# Mutating a nanobody against a Streptomyces nucleic acid-binding protein

The target was a nucleic acid-binding protein from Streptomyces.

Target sequence: MATYDFPQDLRDAQLALHQTRAAYEEYARTLPWSAEPLPGWEAEKQLHSGFRSSKPDSPGYTEEQHAEVARFRAELLELSSTVTTHPFWKQVERGQVVDARMRLKHQHEASEAV

Starting nanobody (VHH) sequence: QVQLVETGGGLVQPGGSLRLSCTASGYSMSYYSMNWVRQAPGKGLEWLSGISPKGTTFYYVDSVKGRFTISRDNAKNTLYLQMNSLQPDDTAVYFCARLKGMPSSLSLGYWGQGTQVTVSS

This is the structural model for those sequences.
């Protein structure tokens, strides 16, 4: 099995990407279930799927919530670009690039165990 | 060990200018958004401005737009806030911060000890 000596700056960028994605996911849990105002529905039994869970009416996002989502997405895009375009990937044999990228992504699982 | 240290505060007359600096140690600032937050006497924390990791996207609360300018120098691991047209309402302790979440709700993150800015005639 191949091992990769990822440069420290690439490891740091991947960690930052992971941390920022986690922060966005935590923030997203505080949002209404839809970005636009939409009516909810009551719980009901459906013929094919058995049971449909209820949802409250969604007020949609406030202006502040839209702005924060846009900020997170821009930051995630910037970090993802830094990782995916890093010069290190040109050093990896073509047949191993997918494996190398997957191993870099999984490094955060060890740091989360802390 | 992550540490943020703010400098550049002081006493200034209304209409004056100050430039705040924040130097990070223990991590590379280059991969994180950085923010300025202030706390006026007897008030809660107020997010002012943020800047993306590469420094290409800037965010400001409406009350400081046009007067304050956020910038960063990633090679020096330093964040800046240029404050112009200062008014007594700008009197506060100013913090730089690496925030985890929404600026208006201010999540836990890494914070400096702050630098005092006092605008008084």
């Amino acid at each position: 099995m191949a091992t990769y000596d990822f440069p420290q700056d690439l490891r740091d960028a991947q960690l930052a990407l992971h941390q920022t994605r986690a922060a966005y996911e935590e923030y997203a849990r505080t949002l209404p279930w839809s970005a636009e105002p939409l009516p909810g529905w009551e719980a009901e039994k459906q013929l094919h799927s058995g049971f449909r869970s209820s949802k409250p009416d969604s007020p949609g996002y406030t202006e502040e919530q839209h702005a924060e989502v846009a900020r997170f997405r821009a930051e995630l895009l910037e970090l993802s670009s830094t990782v995916t375009t890093h010069p290190f990937w040109k050093q990896v044999e073509r047949g191993q690039v997918v494996d190398a990228r997957m191993r870099l992504k999984h490094q955060h699982e060890a740091s989360e165990a802390v | 060990q992550v540490q943020l240290v703010e400098t550049g505060g002081g006493l200034v007359q209304p209409g004056g200018s100050l430039r705040l600096s924040c130097t990070a140690s223990g991590y590379s600032m280059s991969y994180y958004s950085m923010n300025w937050v202030r706390q006026a006497p007897g008030k809660g924390l107020e997010w002012l401005s943020g800047i993306s990791p590469k420094g290409t996207t800037f965010y400001y609360v409406d009350s400081v737009k046009g007067r304050f300018t956020i910038s960063r120098d990633n090679a020096k691991n330093t964040l800046y806030l240029q404050m112009n047209s200062l008014q007594p309402d700008d009197t506060a302790v100013y913090f730089c911060a690496r925030l985890k979440g929404m600026p208006s709700s201010l999540s836990l993150g890494y914070w400096g000890q702050g630098t005092q800015v006092t605008v008084s005639s």

All structures and outcomes here were computed rather than measured, with binding predicted from how a model scored each interface.

## Round 1: Y59R

The first mutation replaced Tyr59 in the binder's CDR2 (numbered sequentially along the chain) with arginine. The starting design had no reliable placement on the target, so the tyrosine had no assignable contacts. Y59R was predicted to be roughly neutral, and the start remained the running best. The variant could not be placed either, leaving no contacts to interpret.

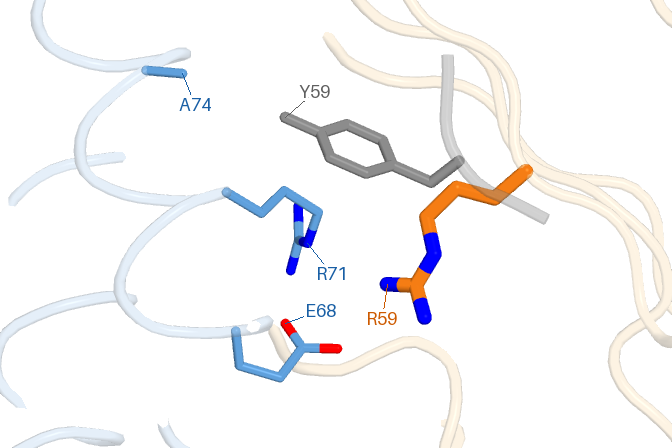
Y59R, with the old side chain in gray, the new one in orange, and target residues Glu68, Arg71 and Ala74 in blue. Throughout, dashed lines are the polar contacts of just the one model drawn; the text follows the consensus of the predictions, so the two can differ.

## Round 2: T57N

Thr57, another CDR2 residue without a defined partner, became asparagine. The variant ranked far higher and became the running best. It had a defined pose, with Asn57 hydrogen bonding to the target's Glu78. An asparagine amide reaches farther than a threonine hydroxyl, which probably made this carboxylate easier to engage.

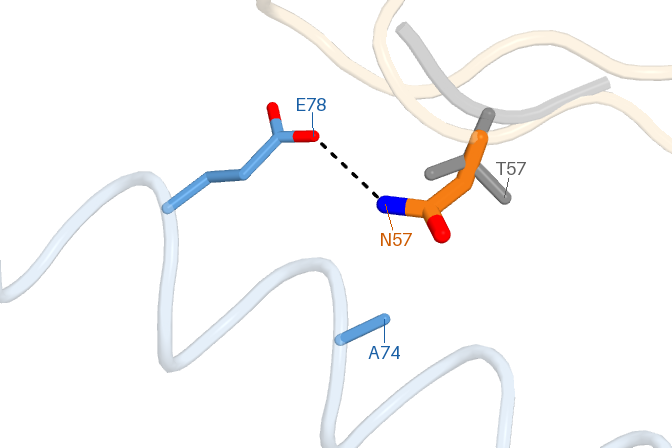
T57N beside target residues Ala74 and Glu78.

## Round 3: K54Y

With Asn57 in place, tyrosine was substituted for CDR2's Lys54, which lay against the target's Glu78 and hydrogen bonded to it through the backbone. The mutation was predicted to weaken binding greatly and was dropped. The model no longer settled on a pose. Trading a flexible, positive side chain for a bulky ring may have suited this acidic spot poorly.

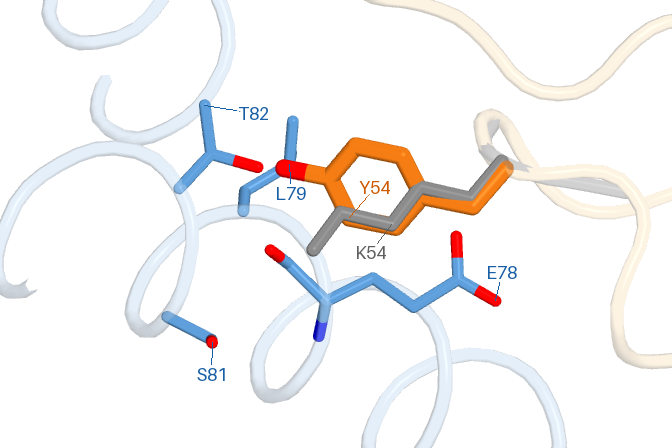
K54Y laid onto the earlier design's pose, with target residues Glu78, Leu79, Ser81 and Thr82.

## Round 4: S104N

In CDR3, Ser104 rested against the target's Glu64 and formed a hydrogen bond with it. Changing it to asparagine gave a design that was inferior by the score, so serine stayed. Asn104 made the same kinds of contact with Glu64, so the contacts did not explain the decline.

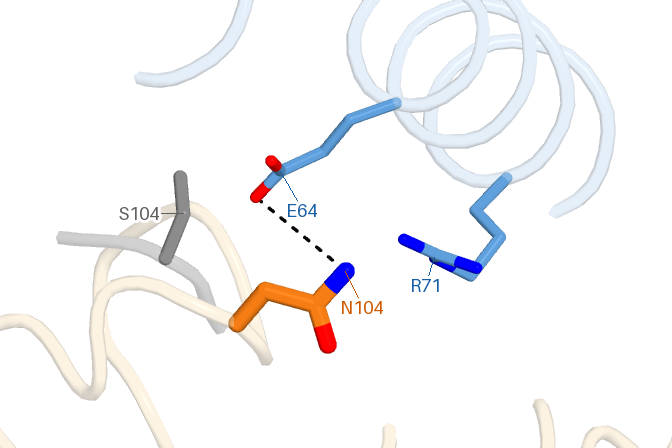
S104N with target residues Glu64 and Arg71.

## Round 5: M102G

Met102 in CDR3 packed against the target's Glu68, and mutation to glycine removed that side chain. This was predicted to strengthen binding greatly, and the running best now carried T57N and M102G.

The backbone of Gly102 hydrogen bonded to Glu68. Elsewhere, binder Ser33 gained a backbone hydrogen bond to target Glu75, and binder Ser104 settled against target Tyr27 and Glu68. Methionine had probably held the loop away from the helical surface, whereas glycine let the main chain approach.

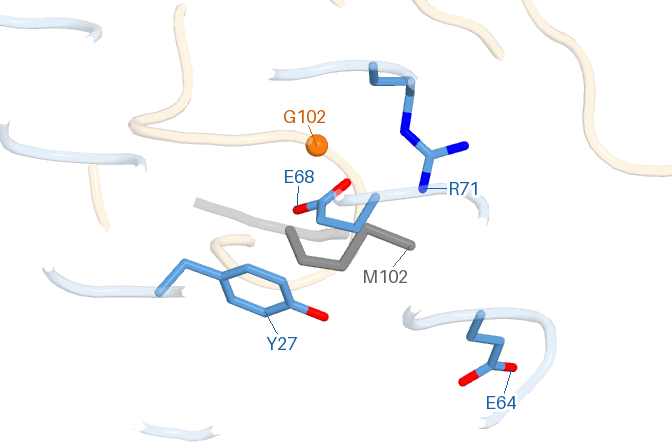
M102G among target residues Tyr27, Glu64, Glu68 and Arg71.

## Round 6: K54S

The binder's Lys54, still touching target Glu78 and bonded to it through the backbone, was shortened to serine. The variant ranked lower and was set aside. Ser54 kept the backbone bond and added a side-chain hydrogen bond to Glu78, but lost the packing. Lysine's long chain and positive charge were apparently worth more than the added bond.

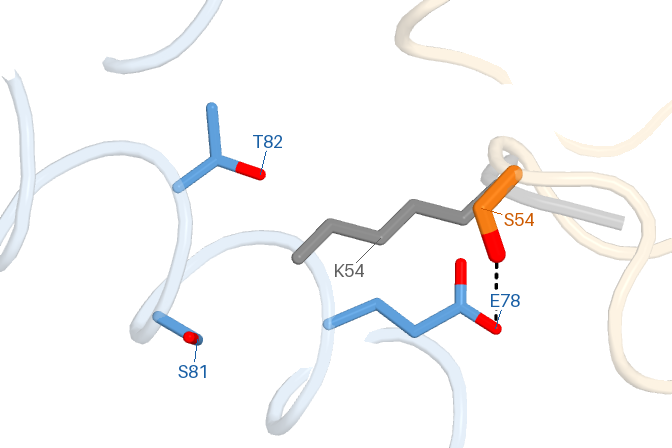
K54S near target residues Glu78, Ser81 and Thr82.

## Round 7: Y59K

In the running best, the binder's Tyr59 leaned on the target's Arg71. Replacing it with lysine was expected to hurt badly, and tyrosine was retained. No dependable pose emerged. An aromatic ring can lie along an arginine side chain, while lysine probably gave up that surface and brought like charges together.

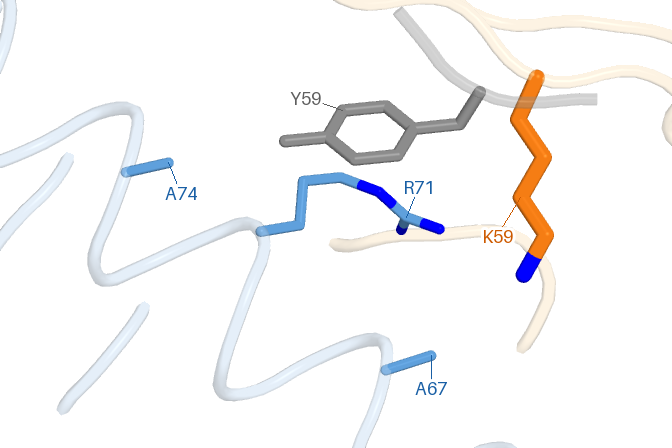
Y59K with target residues Ala67, Arg71 and Ala74.

## Round 8: G102H

Histidine took the place of the binder's Gly102, whose backbone bonded to target Glu68. The result was far inferior by the score, so glycine stayed.

His102 packed against target Tyr27, Glu68 and Phe72, and binder Pro103 gained contact with Glu68. However, the backbone bond at 102 disappeared, and binder Ser104 lost its packing with Tyr27 and Glu68 and its side-chain bond to Glu68. Like methionine, histidine seemed to make its own contacts at the expense of more useful ones.

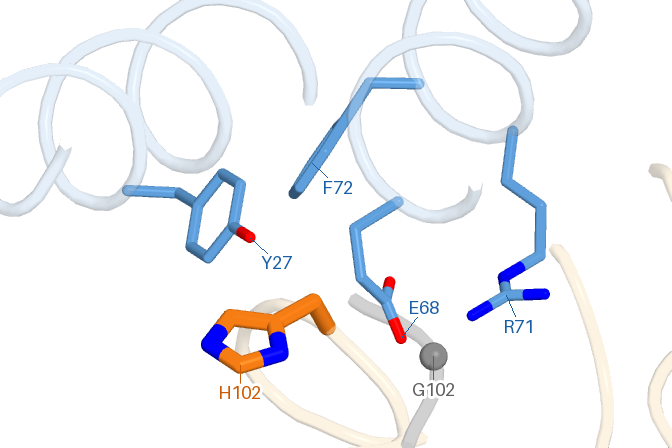
G102H among target residues Tyr27, Glu68, Arg71 and Phe72.

## Round 9: N57T

This mutation restored the starting threonine at binder position 57, where asparagine now only grazed target Ala74 and Glu78. The reversion ranked far lower and was rejected. Thr57 made only a glancing contact with Glu78. So small a change in contacts did not explain the large drop, but the preference for asparagine agreed with round 2.

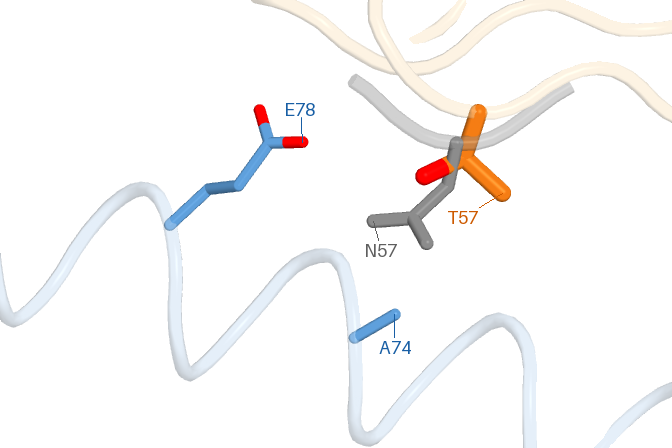
N57T beside target residues Ala74 and Glu78.

## Round 10: Y31K

Tyr31 in CDR1 covered the target's Asp12, Ala13 and Ala16 and hydrogen bonded to the backbone of its Asp9. Mutation to lysine was predicted to be strongly deleterious and was not kept. The variant could not be positioned with confidence. Despite the nearby aspartates, this patch probably favored a broad ring over a positive charge, since small alanines leave a flat helix face to cover.

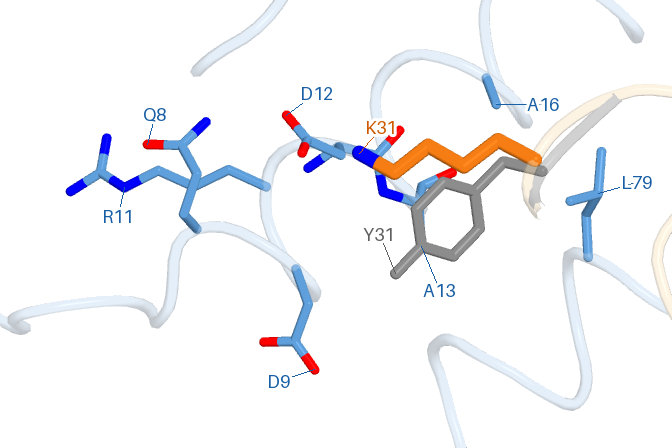
Y31K laid onto the earlier design's pose, with target residues including Asp9, Asp12, Ala13 and Ala16.

## Round 11: P103R

Arginine replaced CDR3's Pro103, which sat against the target's Arg71. Predicted binding weakened sharply, leaving the running best unchanged. Arg103 merely brushed target Glu64, Glu68 and Arg71, and the pose shifted. Binder Tyr31 lost its packing with target Ala16, while binder Ser33 and Gly102 lost their backbone bonds to Glu75 and Glu68, respectively. Proline's compact, rigid ring may have set a loop shape on which distant contacts depended.

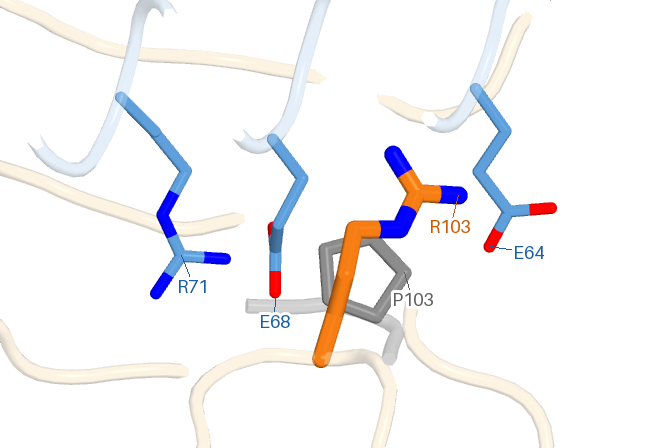
P103R with target residues Glu64, Glu68 and Arg71.

## Round 12: K54R and P103G

The binder's Lys54, with its packing and backbone bond to target Glu78, became arginine, while Pro103, resting on target Arg71, became glycine. The pair ranked far lower, and neither was carried forward.

Arg54 preserved the Glu78 contacts and added packing and a hydrogen bond with target Thr82. Gly103 hardly reached Glu68 or Arg71. Binder Ser33 lost its backbone bond to target Glu75, and binder Ser104 lost its packing with Tyr27 and backbone bond to Glu68. A loosened CDR3 was a plausible cause, but the mutations' effects could not be separated.

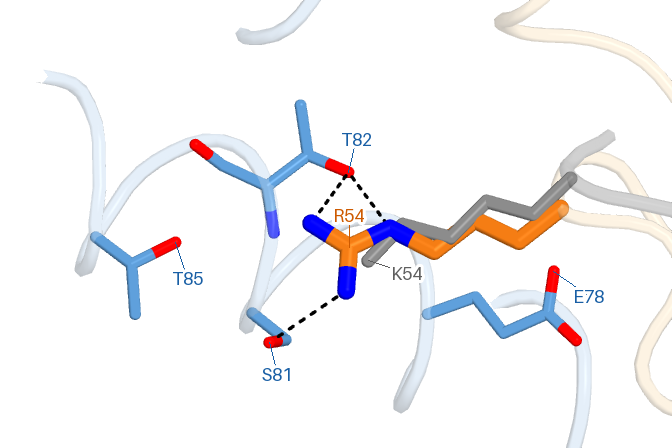
K54R near target residues Glu78, Ser81, Thr82 and Thr85.

## Round 13: T56K and L108G

CDR2's Thr56, which hydrogen bonded to target Glu78, became lysine, and CDR3's Leu108, which had no consistent target contact, became glycine. Together they were predicted to be beneficial, and both joined T57N and M102G in the running best.

Lys56 packed against Glu78 in place of the hydrogen bond, while Gly108 still had no regular partner. Extra positive charge near Glu78 may have helped, as may altered flexibility in CDR3. Neither mutation was tried alone, so the gain belonged to the pair.

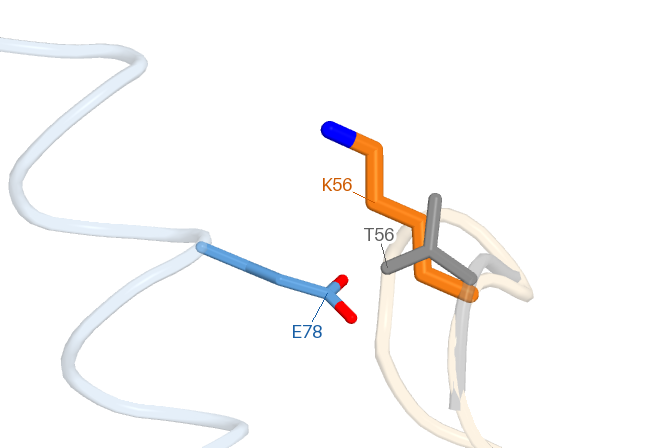
T56K beside target residue Glu78.

## Round 14: P103S

The binder's Pro103, still lying against target Arg71, was changed to serine. By the score this was far inferior, and proline stayed. Ser103 hydrogen bonded to target Glu68 and Arg71 and also bonded to Glu68 through its backbone. The packing with Arg71 vanished, however, as did that between binder Lys100 and target Ala23. New polar contacts apparently could not replace proline's shape and stiffness.

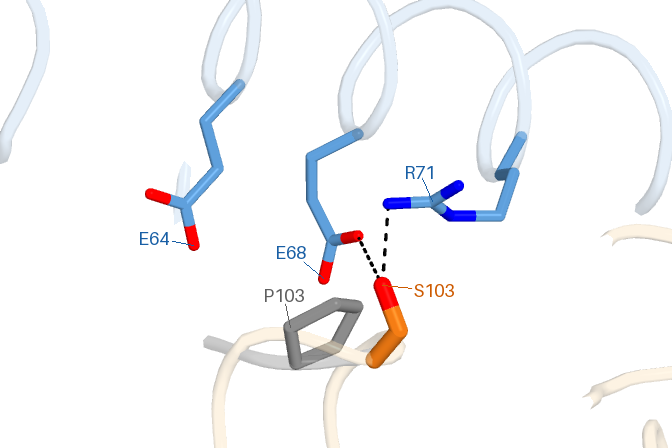
P103S with target residues Glu64, Glu68 and Arg71.

## Round 15: Y59V

Valine was tried in place of the binder's Tyr59, the ring resting on target Arg71. It was expected to hurt severely and was discarded. The pose again became uncertain. Because valine is uncharged, repulsion alone could not explain the losses at this position, and the missing aromatic surface was the likelier common cause. Y59R had probably looked neutral because the start had no settled interface to lose.

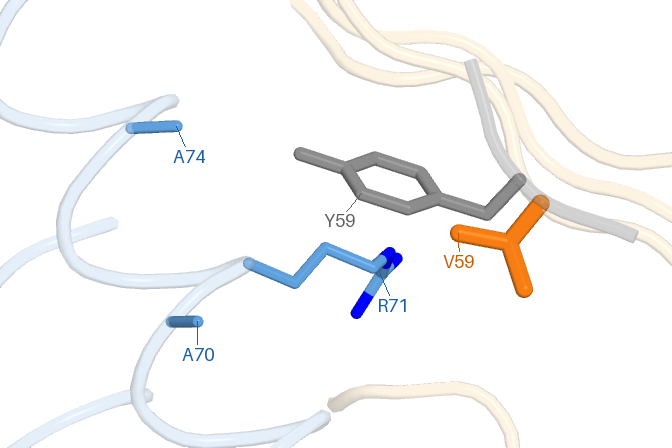
Y59V near target residues Ala70, Arg71 and Ala74.

## Round 16: S104D

By now the binder's Ser104 nestled against target Tyr27 and Glu68, bonding to Glu68 through both backbone and hydroxyl. With aspartate there, the design ranked far lower, so serine was kept. The model found no convincing placement. Aspartate probably set a negative charge against Glu68 and nearby Glu64 while removing a hydrogen bond donor.

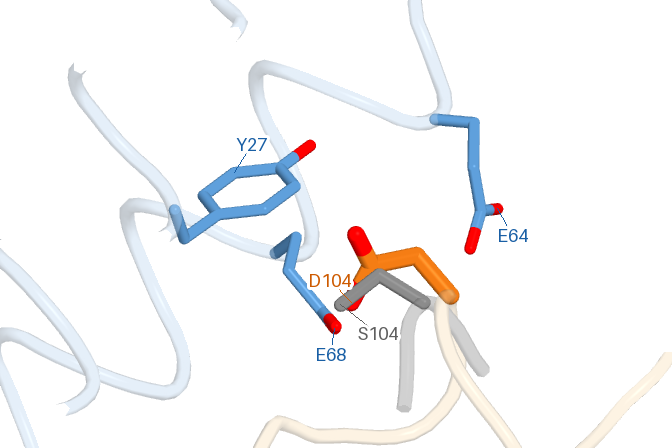
S104D laid onto the earlier design's pose, with target residues Tyr27, Glu64 and Glu68.

## Round 17: K100Y

Lys100 in CDR3 touched the target's Ala23 and formed a salt bridge with its Glu26. Mutation to tyrosine was predicted to weaken binding and was not adopted. Tyr100 still packed against Ala23, which pointed to the lost charge pair as the likely cost.

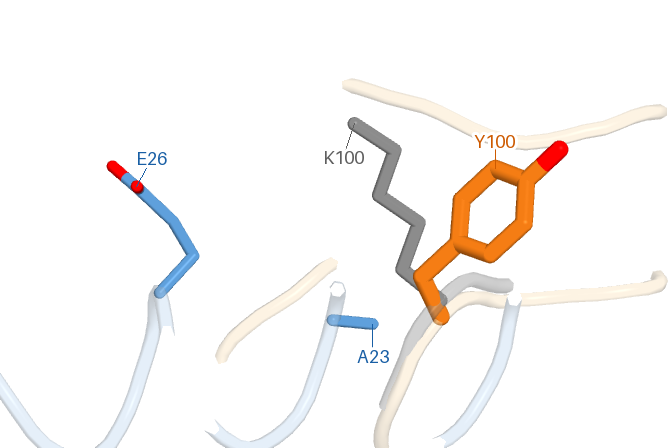
K100Y beside target residues Ala23 and Glu26.

## Round 18: S33G

CDR1's Ser33, hydrogen bonded to target Glu75 through backbone and side chain, was reduced to glycine. The prediction was strongly deleterious, and serine remained. Gly33 only skimmed Glu75, and binder Lys100 lost its packing with target Ala23. Unlike at position 102, glycine here removed a side chain that probably anchored the loop.

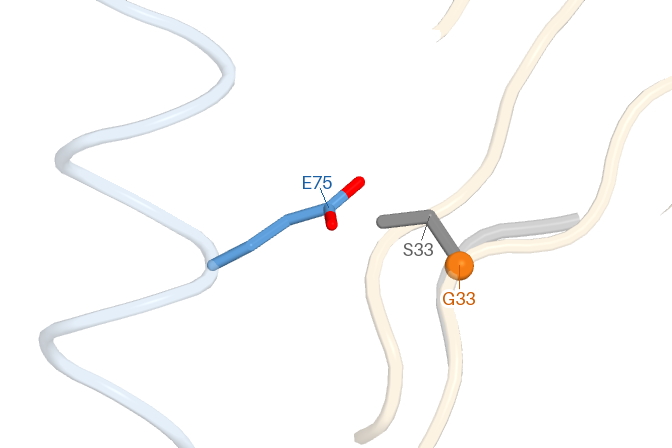
S33G with target residue Glu75.

## The best design and what the target favored

The best design came from round 13 and carried T56K, T57N, M102G and L108G. It ranked far higher than the start, and its interface was predicted with confidence.

Final sequence: QVQLVETGGGLVQPGGSLRLSCTASGYSMSYYSMNWVRQAPGKGLEWLSGISPKGKNFYYVDSVKGRFTISRDNAKNTLYLQMNSLQPDDTAVYFCARLKGGPSSLSGGYWGQGTQVTVSS

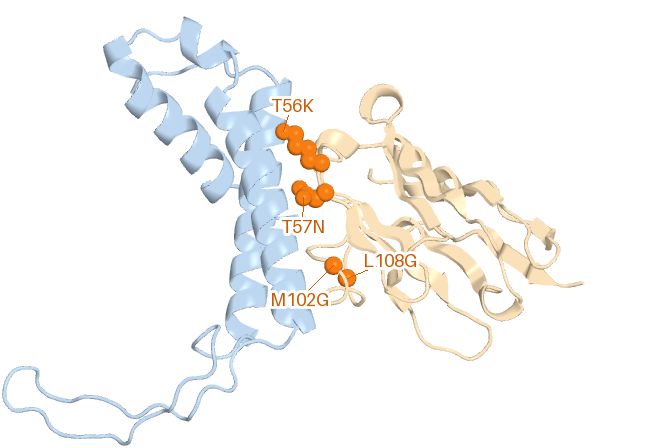
The final complex, with the target in pale blue, the binder in pale orange, and side chains that differ from the start as orange spheres.

The predictions favored a binder that offered hydrogen bond donors and well-placed positive charges to the glutamates on the target's helices. Target Glu78 gathered the binder's Ser52, Lys54, Lys56 and Asn57, with lysine preferred over serine or tyrosine at 54 and asparagine over threonine at 57. Target Glu75 and Glu68 suited the small hydroxyls of Ser33 and Ser104 and the unobstructed backbone of Gly102, while target Glu26 paired with Lys100.

Rings were favored for packing: binder Tyr31 over target Asp12 and Ala13, and binder Tyr59 and Pro103 against target Arg71. Binder Tyr32 also met target Ala16 and Gln19, and binder Pro53 met Glu75 and Leu79, although these positions, like Ser52, were never varied.

The predictions argued against bulk at binder position 102, a larger or acidic residue at 104, removal of the hydroxyl at 33 or the charge at 100, and loss of the rings at 31, 59 and 103. Added contacts at one residue were not expected to pay off when they cost the loops their contacts elsewhere.